# Recognition of a glucose transporter EIIB subunit by an antibody Fv

Target, the glucose PTS transporter subunit EIIB of Trueperella: MDLDELLAAVGGAENVRKVDMALARIRVGVVDKDLVDKPRLERMGAIGVVVQRRAVQLIFGPEAEQIGMDLARRLFGEPEE

Starting Fv: VH: EVKLHQSGAELVNPGASVKISCKAPGYTFTKYFTEWVKQRPGHGLEWIGEILPKAGITNYNEKFKDKATFTADTSSNTAYMQLSSLTSDDSAVYYCAKRGFTYWGQGTTVTVSS VL: DIELTQSPSSMYASLGERVTITCKASQDVSTGLNWFQQKPGKSPKTLIYHVKLLADGVPSRFSGSGSGQDYSLIISSLEFEDMGIYYCLQNFEDPYTFGGGTKLELK

Backbone model:
């Protein structure tokens, strides 16, 4: 999974408030739902994309937990500066 | 070891206000949420709320909506929390933290004289 | 509000001992469960985020597990430097809430 492309598709790191994972789903808490690029997420292999007012739900099947954890590590791990 | 730098300790009178600053040298923290947390002995840790400085977006814990006000100065890369109408219950250590709580400030002790 | 109940509230343990601290949430918090260590007079230090991800610089003897409402922080072999108070935090639903803390002291 290209995490840079995933971040861009959810509106960039600045658009993300939080990330949660369960089974086949990733919930990305977002500031502005209109920055979410649903067609791009679908091209990246998301089986389902549900854009909500404060979140986007991503369905990636069995890889979802690993993708979500990698995303969380990128966003909330070591400072990028 | 301080990841976020907060303003110094405050000793204040009841009924006054205090403004605490939080700055993160070394990265552009104003593009991400800044979290604010209160800690009192015997009361543990409490989330006050958060601000996204660039967009001016705030989320308050309802418990603190009439006590705390978040502002920011993006030109100085600084977030602020003002506490109003201070009482002895407001005596605490106040922390700022980066989105996700992965980095914390050193804390600002506020003491409200009785 | 989601209530987090930590157990035990305090404990004594010996060097080299395996230590387990639990955090029970009043409702499902998914992967929005985090762990912090705080030493006297210091700010909290993040140990674990998203249930099981180690923060930068945290020794591999720390691990986290759990799902739903039941979560654990595990220290596989206690070191002298691990003394302090441990807190859980849920940032799954607003308002974010903290556990009451677990004080860990050397026996």
């Amino acid at each position: 999974m290209d995490l840079d492309e995933l971040l861009a598709a959810v509106g960039g790191a600045e658009n993300v408030r939080k990330v949660d994972m369960a089974l086949a789903r990733i919930r990305v808490g977002v500031v502005d739902k209109d920055l979410v690029d649903k067609p791009r997420l679908e091209r990246m292999g998301a089986i389902g994309v549900v854009v909500q007012r404060r979140a986007v739900q991503l369905i990636f099947g069995p890889e979802a937990e690993q993708i979500g954890m990698d995303l969380a590590r990128r966003l909330f791990g070591e400072p990028e500066e | 070891e301080v990841k976020l730098h907060q303003s110094g300790a405050e000793l204040v009178n009841p009924g006054a206000s205090v403004k605490i600053s939080c700055k993160a040298p070394g990265y552009t923290f104003t593009k991400y949420f800044t979290e604010w947390v209160k800690q009192r002995p015997g009361h543990g840790l409490e989330w006050i709320g958060e601000i996204l400085p660039k967009a001016g977006i705030t989320n308050y814990n309802e418990k603190f909506k009439d006590k705390a006000t978040f502002t920011a100065d993006t030109s100085s890369n600084t977030a602020y929390m003002q506490l109003s109408s201070l009482t002895s219950d407001d005596s605490a250590v106040y922390y700022c933290a980066k989105r996700g709580f992965t980095y914390w400030g050193q804390g600002t002790t506020v003491t409200v004289s009785s | 509000d989601i209530e987090l109940t930590q157990s035990p509230s305090s404990m004594y343990a010996s060097l080299g001992e395996r230590v387990t601290i639990t955090c029970k949430a009043s409702q499902d918090v998914s992967t929005g469960l985090n762990w912090f260590q705080q030493k006297p007079g210091k700010s909290p230090k993040t140990l674990i985020y998203h249930v099981k991800l180690l923060a930068d610089g945290v020794p591999s003897r720390f691990s986290g597990s759990g799902s739903g409402q039941d979560y654990s922080l595990i220290i596989s072999s206690l070191e002298f430097e691990d003394m302090g108070i441990y807190y859980c935090l849920q940032n799954f639903e607003d308002p974010y809430t903290f556990g009451g803390g677990t004080k860990l002291e050397l026996k």

The site combined strand residues Arg17 to Ala22 and Arg27, helical residues including Ala13, Glu14, Met69, Ala72, Arg73 and Phe76, and loop residues such as Val31 and Gly77. Antibody residues are marked HC (heavy chain) or LC (light chain) and numbered sequentially along each chain; unmarked residues are the target's. All structures and binding outcomes were computed, and none was measured.

## 1. HC Tyr32 to Asn; LC Thr31 to Ala, Gly32 to Pro and Tyr49 to His

HC Tyr32 lay against Ala13 and Glu14, LC Thr31 hydrogen-bonded to the Met21 backbone, LC Gly32 grazed Asp20, and LC Tyr49 covered Arg73, Phe76 and Gly77. In this mutant, predicted recognition was far poorer than in the starting design. No reliable pose emerged, and no single replacement could be blamed.

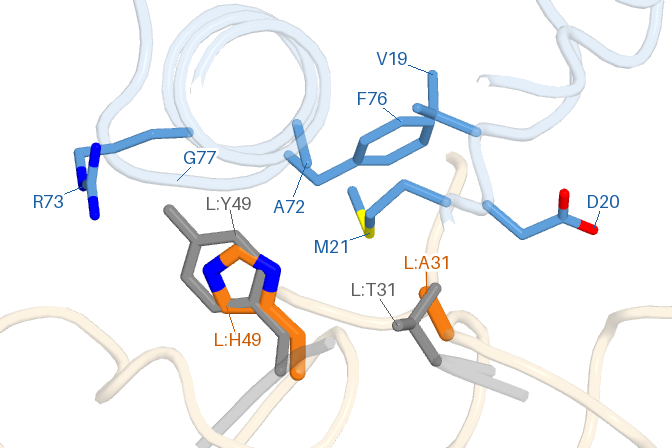
LC Tyr49 to His and LC Thr31 to Ala near Met21 and Phe76, with old side chains gray, new ones orange and target residues blue. Dashes in these pictures mark polar contacts in a single prediction; some don't hold up in repeat predictions, and the text doesn't count them.

## 2. HC Lys31 to Arg, Tyr32 to Ser, Ile57 to Leu and Gly100 to Tyr

HC Lys31 formed a salt bridge with Glu14, beside HC Tyr32, while HC Ile57 and HC Gly100 brushed Val31 and Phe76, respectively. The mutant likely ranked far below the current lead. HC Leu57 met Val31 and HC Tyr100 met Lys18 and Phe76, but the two CDR-H1 positions largely let go. HC Arg99 also lost its backbone hydrogen bonds to Ala13 and Val16. These losses apparently outweighed the added packing.

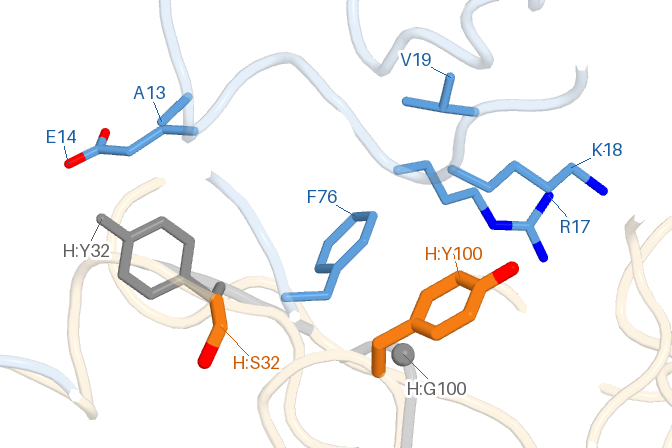
HC Gly100 to Tyr and HC Tyr32 to Ser, with Ala13, Glu14, Lys18 and Phe76.

## 3. LC Gly32 to Thr and Phe92 to Met

LC Gly32 sat at the edge of Asp20, and LC Phe92 rested on Asp20 and Arg27. Predicted binding fell sharply. LC Thr32 pressed against Asp20, LC Met92 kept only a backbone bond to Lys18, and the pose shifted, separating CDR-H1 from Glu14. Crowding near Asp20 or loss of the ring may have been responsible.

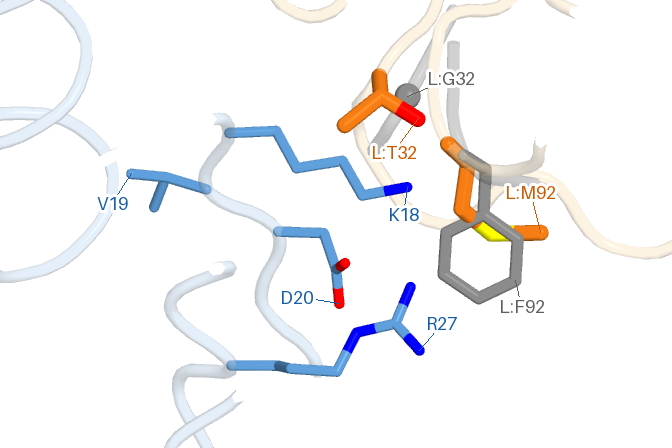
LC Phe92 to Met and LC Gly32 to Thr, with Lys18, Asp20 and Arg27.

## 4. HC Arg99 to Pro; LC Lys52 to Arg

HC Arg99 hydrogen-bonded to the Ala13 and Val16 backbone and leaned on Phe76; LC Lys52 paired with Glu65. Modelled recognition was much poorer, with no dependable pose. Proline cannot donate hydrogen bonds, making it the likelier cause, although it was not tested alone.

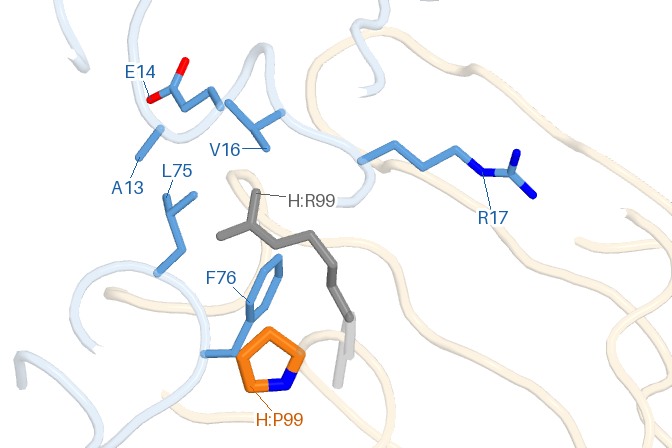
HC Arg99 to Pro, laid onto the earlier pose beside Ala13, Val16 and Phe76.

## 5. HC Gly26 to Leu and Leu52 to His

HC Gly26 scarcely reached Glu81, and HC Leu52 lay on Val31. The mutant was predicted to rank above the current lead and took its place. HC His52 kept the Val31 contact and added a hydrogen bond to the Glu14 backbone, while HC Lys54 gained a salt bridge with Glu14. HC Leu26 made no lasting contact, so histidine, able both to pack and to hydrogen-bond, was the more plausible contributor.

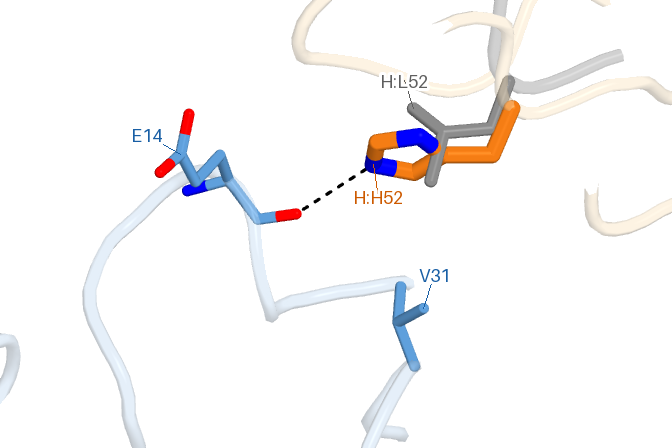
HC Leu52 to His, with Glu14 and Val31.

## 6. LC Asp56 to Asn and Asp94 to Asn

LC Asp56 sat near the like-charged Glu78, whereas LC Asp94 formed a salt bridge with Arg17. Expected binding dropped steeply, and the complex could not be placed reliably. Losing the Arg17 pairing probably cost more than any relief of repulsion returned.

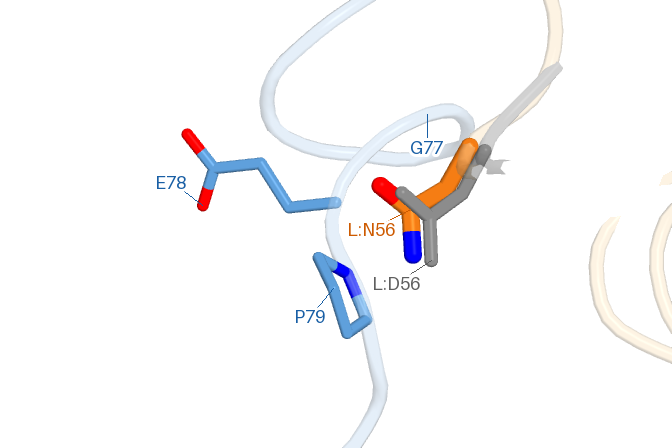
LC Asp56 to Asn, with Gly77, Glu78 and Pro79.

## 7. HC Glu50 to Lys; LC Asn91 to Lys

HC Glu50 was the other acidic partner of Arg17, and the LC Asn91 backbone bonded to Lys18. Predicted recognition was far weaker, and no credible pose was found. Two new positive charges facing Arg17 and Lys18 were presumably repelled.

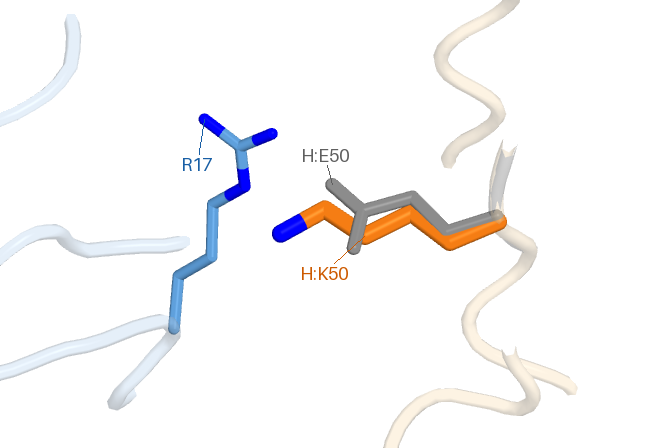
HC Glu50 to Lys, laid onto the earlier pose beside Arg17.

## 8. HC Ala55 to Thr; LC Tyr49 to Arg

HC Ala55 only skimmed Val31, and the framework residue LC Tyr49 spanned Arg73, Phe76 and Gly77. This mutant likely outranked the current lead, and both replacements were carried forward. HC Thr55 packed against Val31, while LC Arg49 lay along Phe76 and hydrogen-bonded to its backbone. Either could have supplied the gain.

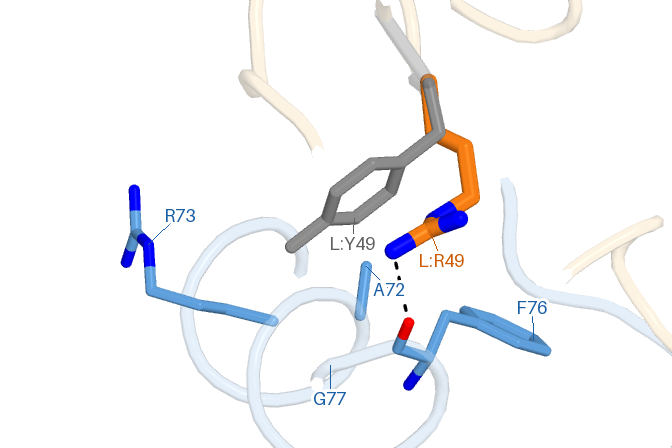
LC Tyr49 to Arg, with Ala72, Arg73, Phe76 and Gly77.

## 9. HC Lys54 to Arg; LC Arg49 to Val

HC Lys54 packed and paired with Glu14, and LC Arg49 held Phe76. Computed binding went down. HC Arg54 preserved the salt bridge but not the packing, and LC Val49 hardly reached Phe76. Valine seemed too short for this position.

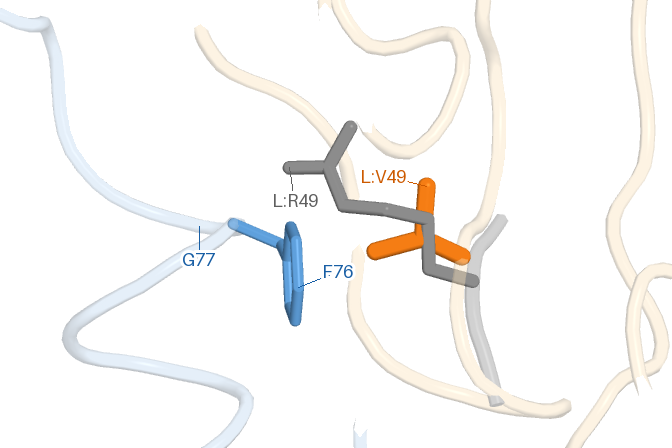
LC Arg49 to Val, with Phe76 and Gly77.

## 10. HC Phe33 to Ile; LC Phe92 to Ile

HC Phe33 contacted Arg17 and Val31, and LC Phe92 contacted Asp20 and Arg27. Recognition was predicted to be poorer. Both isoleucines kept those partners, so the contacts explained little, although LC Glu93 lost its salt bridge with Arg27. Flat rings may fit better against these arginines.

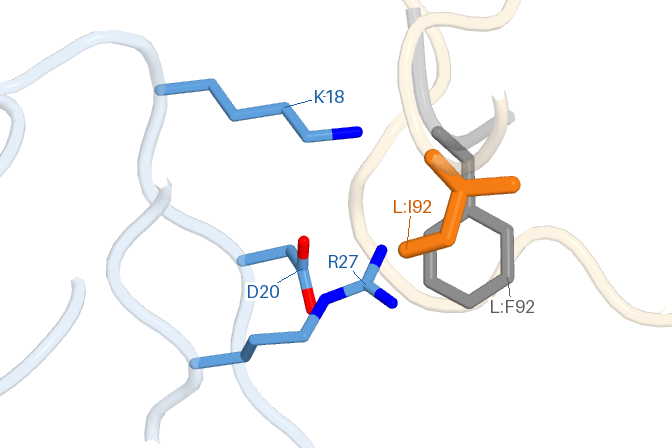
LC Phe92 to Ile, with Lys18, Asp20 and Arg27.

## 11. HC Leu26 to Gly and Thr55 to Ser; LC Ser30 to Gly and Arg49 to Tyr

HC Leu26 had no stable partner, HC Thr55 touched Val31, and LC Ser30 and LC Arg49 bonded to the backbones of Met21 and Phe76, respectively. The mutant was predicted to rank higher and became the current lead. The restored LC Tyr49 covered Ala72, Arg73, Phe76 and Gly77 and hydrogen-bonded to the Gly77 backbone. HC Gly26, HC Ser55 and LC Gly30 touched little or nothing, but LC Thr31 gained a backbone-to-backbone bond with Met21. Glycine next door may have eased that approach, though the four effects could not be separated.

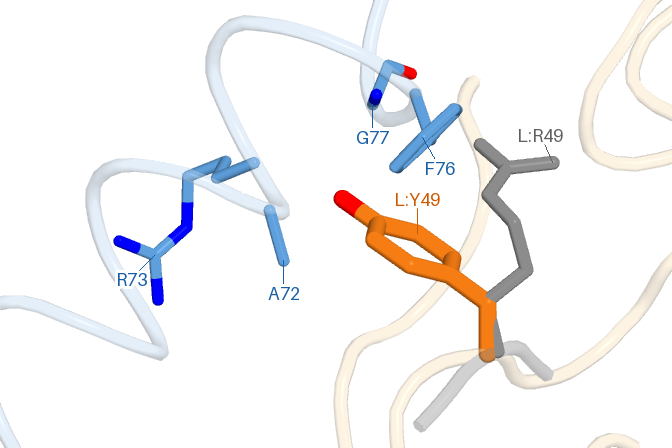
LC Arg49 to Tyr, with Ala72, Arg73, Phe76 and Gly77.

## 12. HC Ser55 to Thr and Thr102 to Gln; LC Phe92 to Tyr and Asp94 to Asn

HC Ser55 bordered Val31, HC Thr102 touched Phe76, LC Phe92 lay on Asp20, Ala22 and Arg27, and LC Asp94 paired with Arg17. Modelled binding declined greatly, leaving no trustworthy pose. As in mutant 6, neutralizing LC Asp94 was a plausible but unisolated cause.

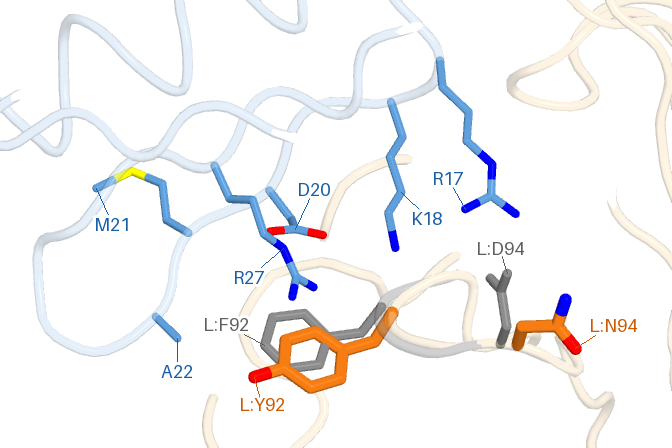
LC Phe92 to Tyr and LC Asp94 to Asn, laid onto the earlier pose near Arg17, Asp20 and Arg27.

## 13. LC Tyr49 to Ile and Phe92 to Ile

These rings covered the helix around Phe76 and the strands around Asp20, respectively. Predicted recognition was much worse. LC Ile49 touched only Phe76, and LC Ile92 lost Ala22 and Arg27. The smaller, branched side chains apparently could not span either surface.

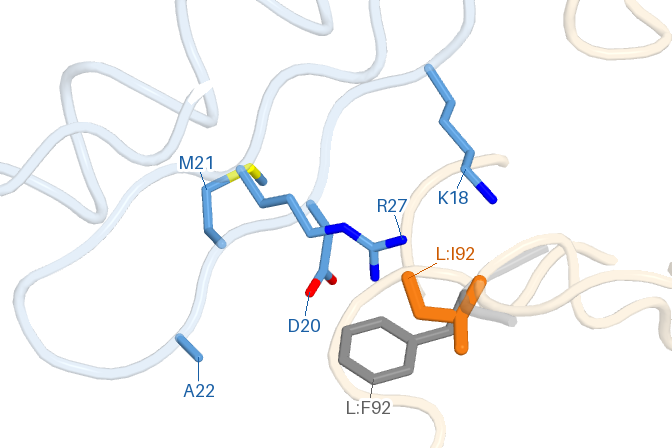
LC Phe92 to Ile, with Asp20, Ala22 and Arg27.

## 14. HC Phe33 to Pro and Thr102 to Leu

HC Phe33 bridged Arg17 and Val31, and HC Thr102 abutted Phe76. The mutant likely fell far below the current lead. Both new residues made only glancing contact, and HC Lys31 and HC Tyr32 left Glu14. Proline may have distorted CDR-H1 as well as removing a ring.

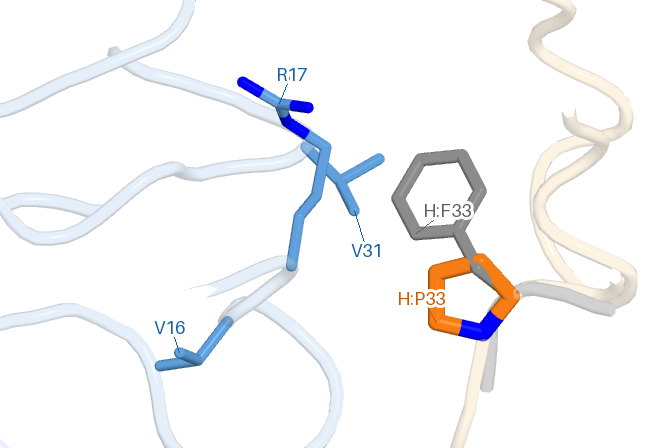
HC Phe33 to Pro, with Val16, Arg17 and Val31.

## 15. HC Lys31 to Pro; LC Tyr49 to Phe

HC Lys31 paired with Glu14, and LC Tyr49 bonded to Gly77. Predicted binding stayed about the same, and the current lead was retained. HC Pro31 still touched Glu14, and LC Phe49 kept the ring's packing without the hydrogen bond. Both polar interactions seemed dispensable, although new hydrogen bonds from HC Thr28 and HC Arg99 may have compensated.

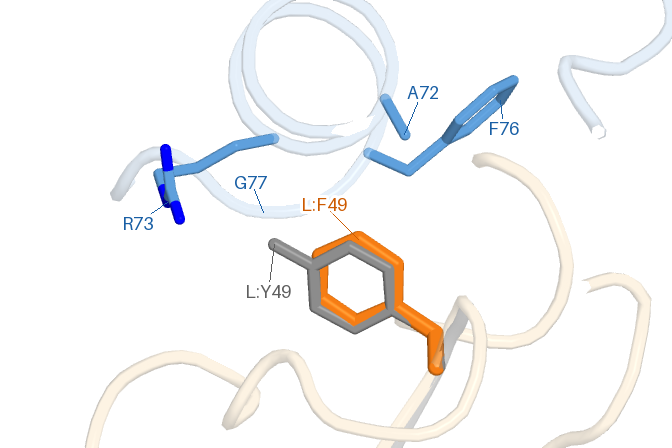
LC Tyr49 to Phe, with Ala72, Arg73, Phe76 and Gly77.

## 16. LC Leu53 to Glu and Asn91 to Gln

LC Leu53 nestled against Met69 and Arg73, and LC Asn91 bonded to Lys18 through its backbone. Computed recognition was far poorer. LC Gln91 kept that bond, while LC Glu53 exchanged its packing for a salt bridge with Arg73. The ion pair probably did not repay the loss of nonpolar contact.

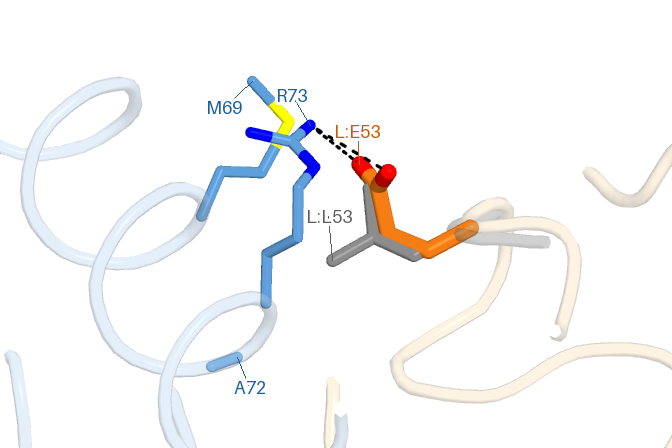
LC Leu53 to Glu, with Met69, Ala72 and Arg73.

## 17. HC Arg99 to Val; LC Thr31 to Ser

HC Arg99 bonded to the Ala13 and Val16 backbone, and LC Thr31 to that of Met21. The mutant was predicted to rank far below the current lead. LC Ser31 preserved threonine's contacts, whereas HC Val99 packed against Arg17 and Phe76 without either hydrogen bond. Together with mutant 4, this suggested that packing could not substitute for arginine's donor groups.

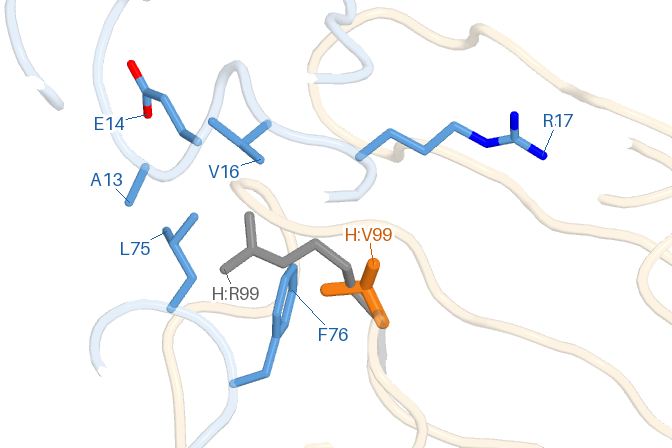
HC Arg99 to Val, with Ala13, Val16, Arg17 and Phe76.

## The final design and what the target favored

Mutant 11 was the best overall, with a confidently modelled interface and far better predicted binding than the start. Its net replacements were HC Leu52 to His, HC Ala55 to Ser and LC Ser30 to Gly.

Final Fv: VH: EVKLHQSGAELVNPGASVKISCKAPGYTFTKYFTEWVKQRPGHGLEWIGEIHPKSGITNYNEKFKDKATFTADTSSNTAYMQLSSLTSDDSAVYYCAKRGFTYWGQGTTVTVSS VL: DIELTQSPSSMYASLGERVTITCKASQDVGTGLNWFQQKPGKSPKTLIYHVKLLADGVPSRFSGSGSGQDYSLIISSLEFEDMGIYYCLQNFEDPYTFGGGTKLELK

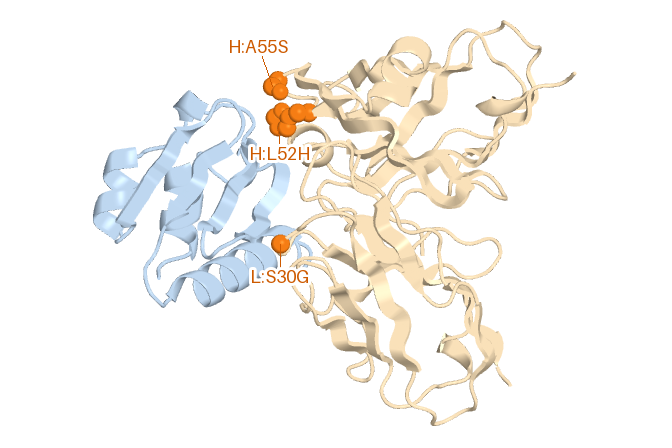
The final complex, with the target pale blue, the binder pale orange and side chains that differ from the start as orange spheres.

Because replacements always came in groups, preferences at single positions remained inferences. The predictions favored acids at HC Glu50 and LC Asp94 around Arg17, and hydrogen-bond donors at HC Arg99 and HC His52 for the backbone from Ala13 to Val16. They favored rings at HC Tyr32, HC Phe33 and LC Phe92, nonpolar packing by LC Leu53 on Met69, and glycines flanking LC Thr31 near Asp20 and Met21. At LC position 49, tyrosine, phenylalanine and arginine all had the reach to cover Phe76.

The predictions disfavored removing or reversing the negative charges near Arg17, exchanging interface rings for smaller side chains, placing proline at HC position 33 or 99, and giving up the packing on Met69 for a salt bridge.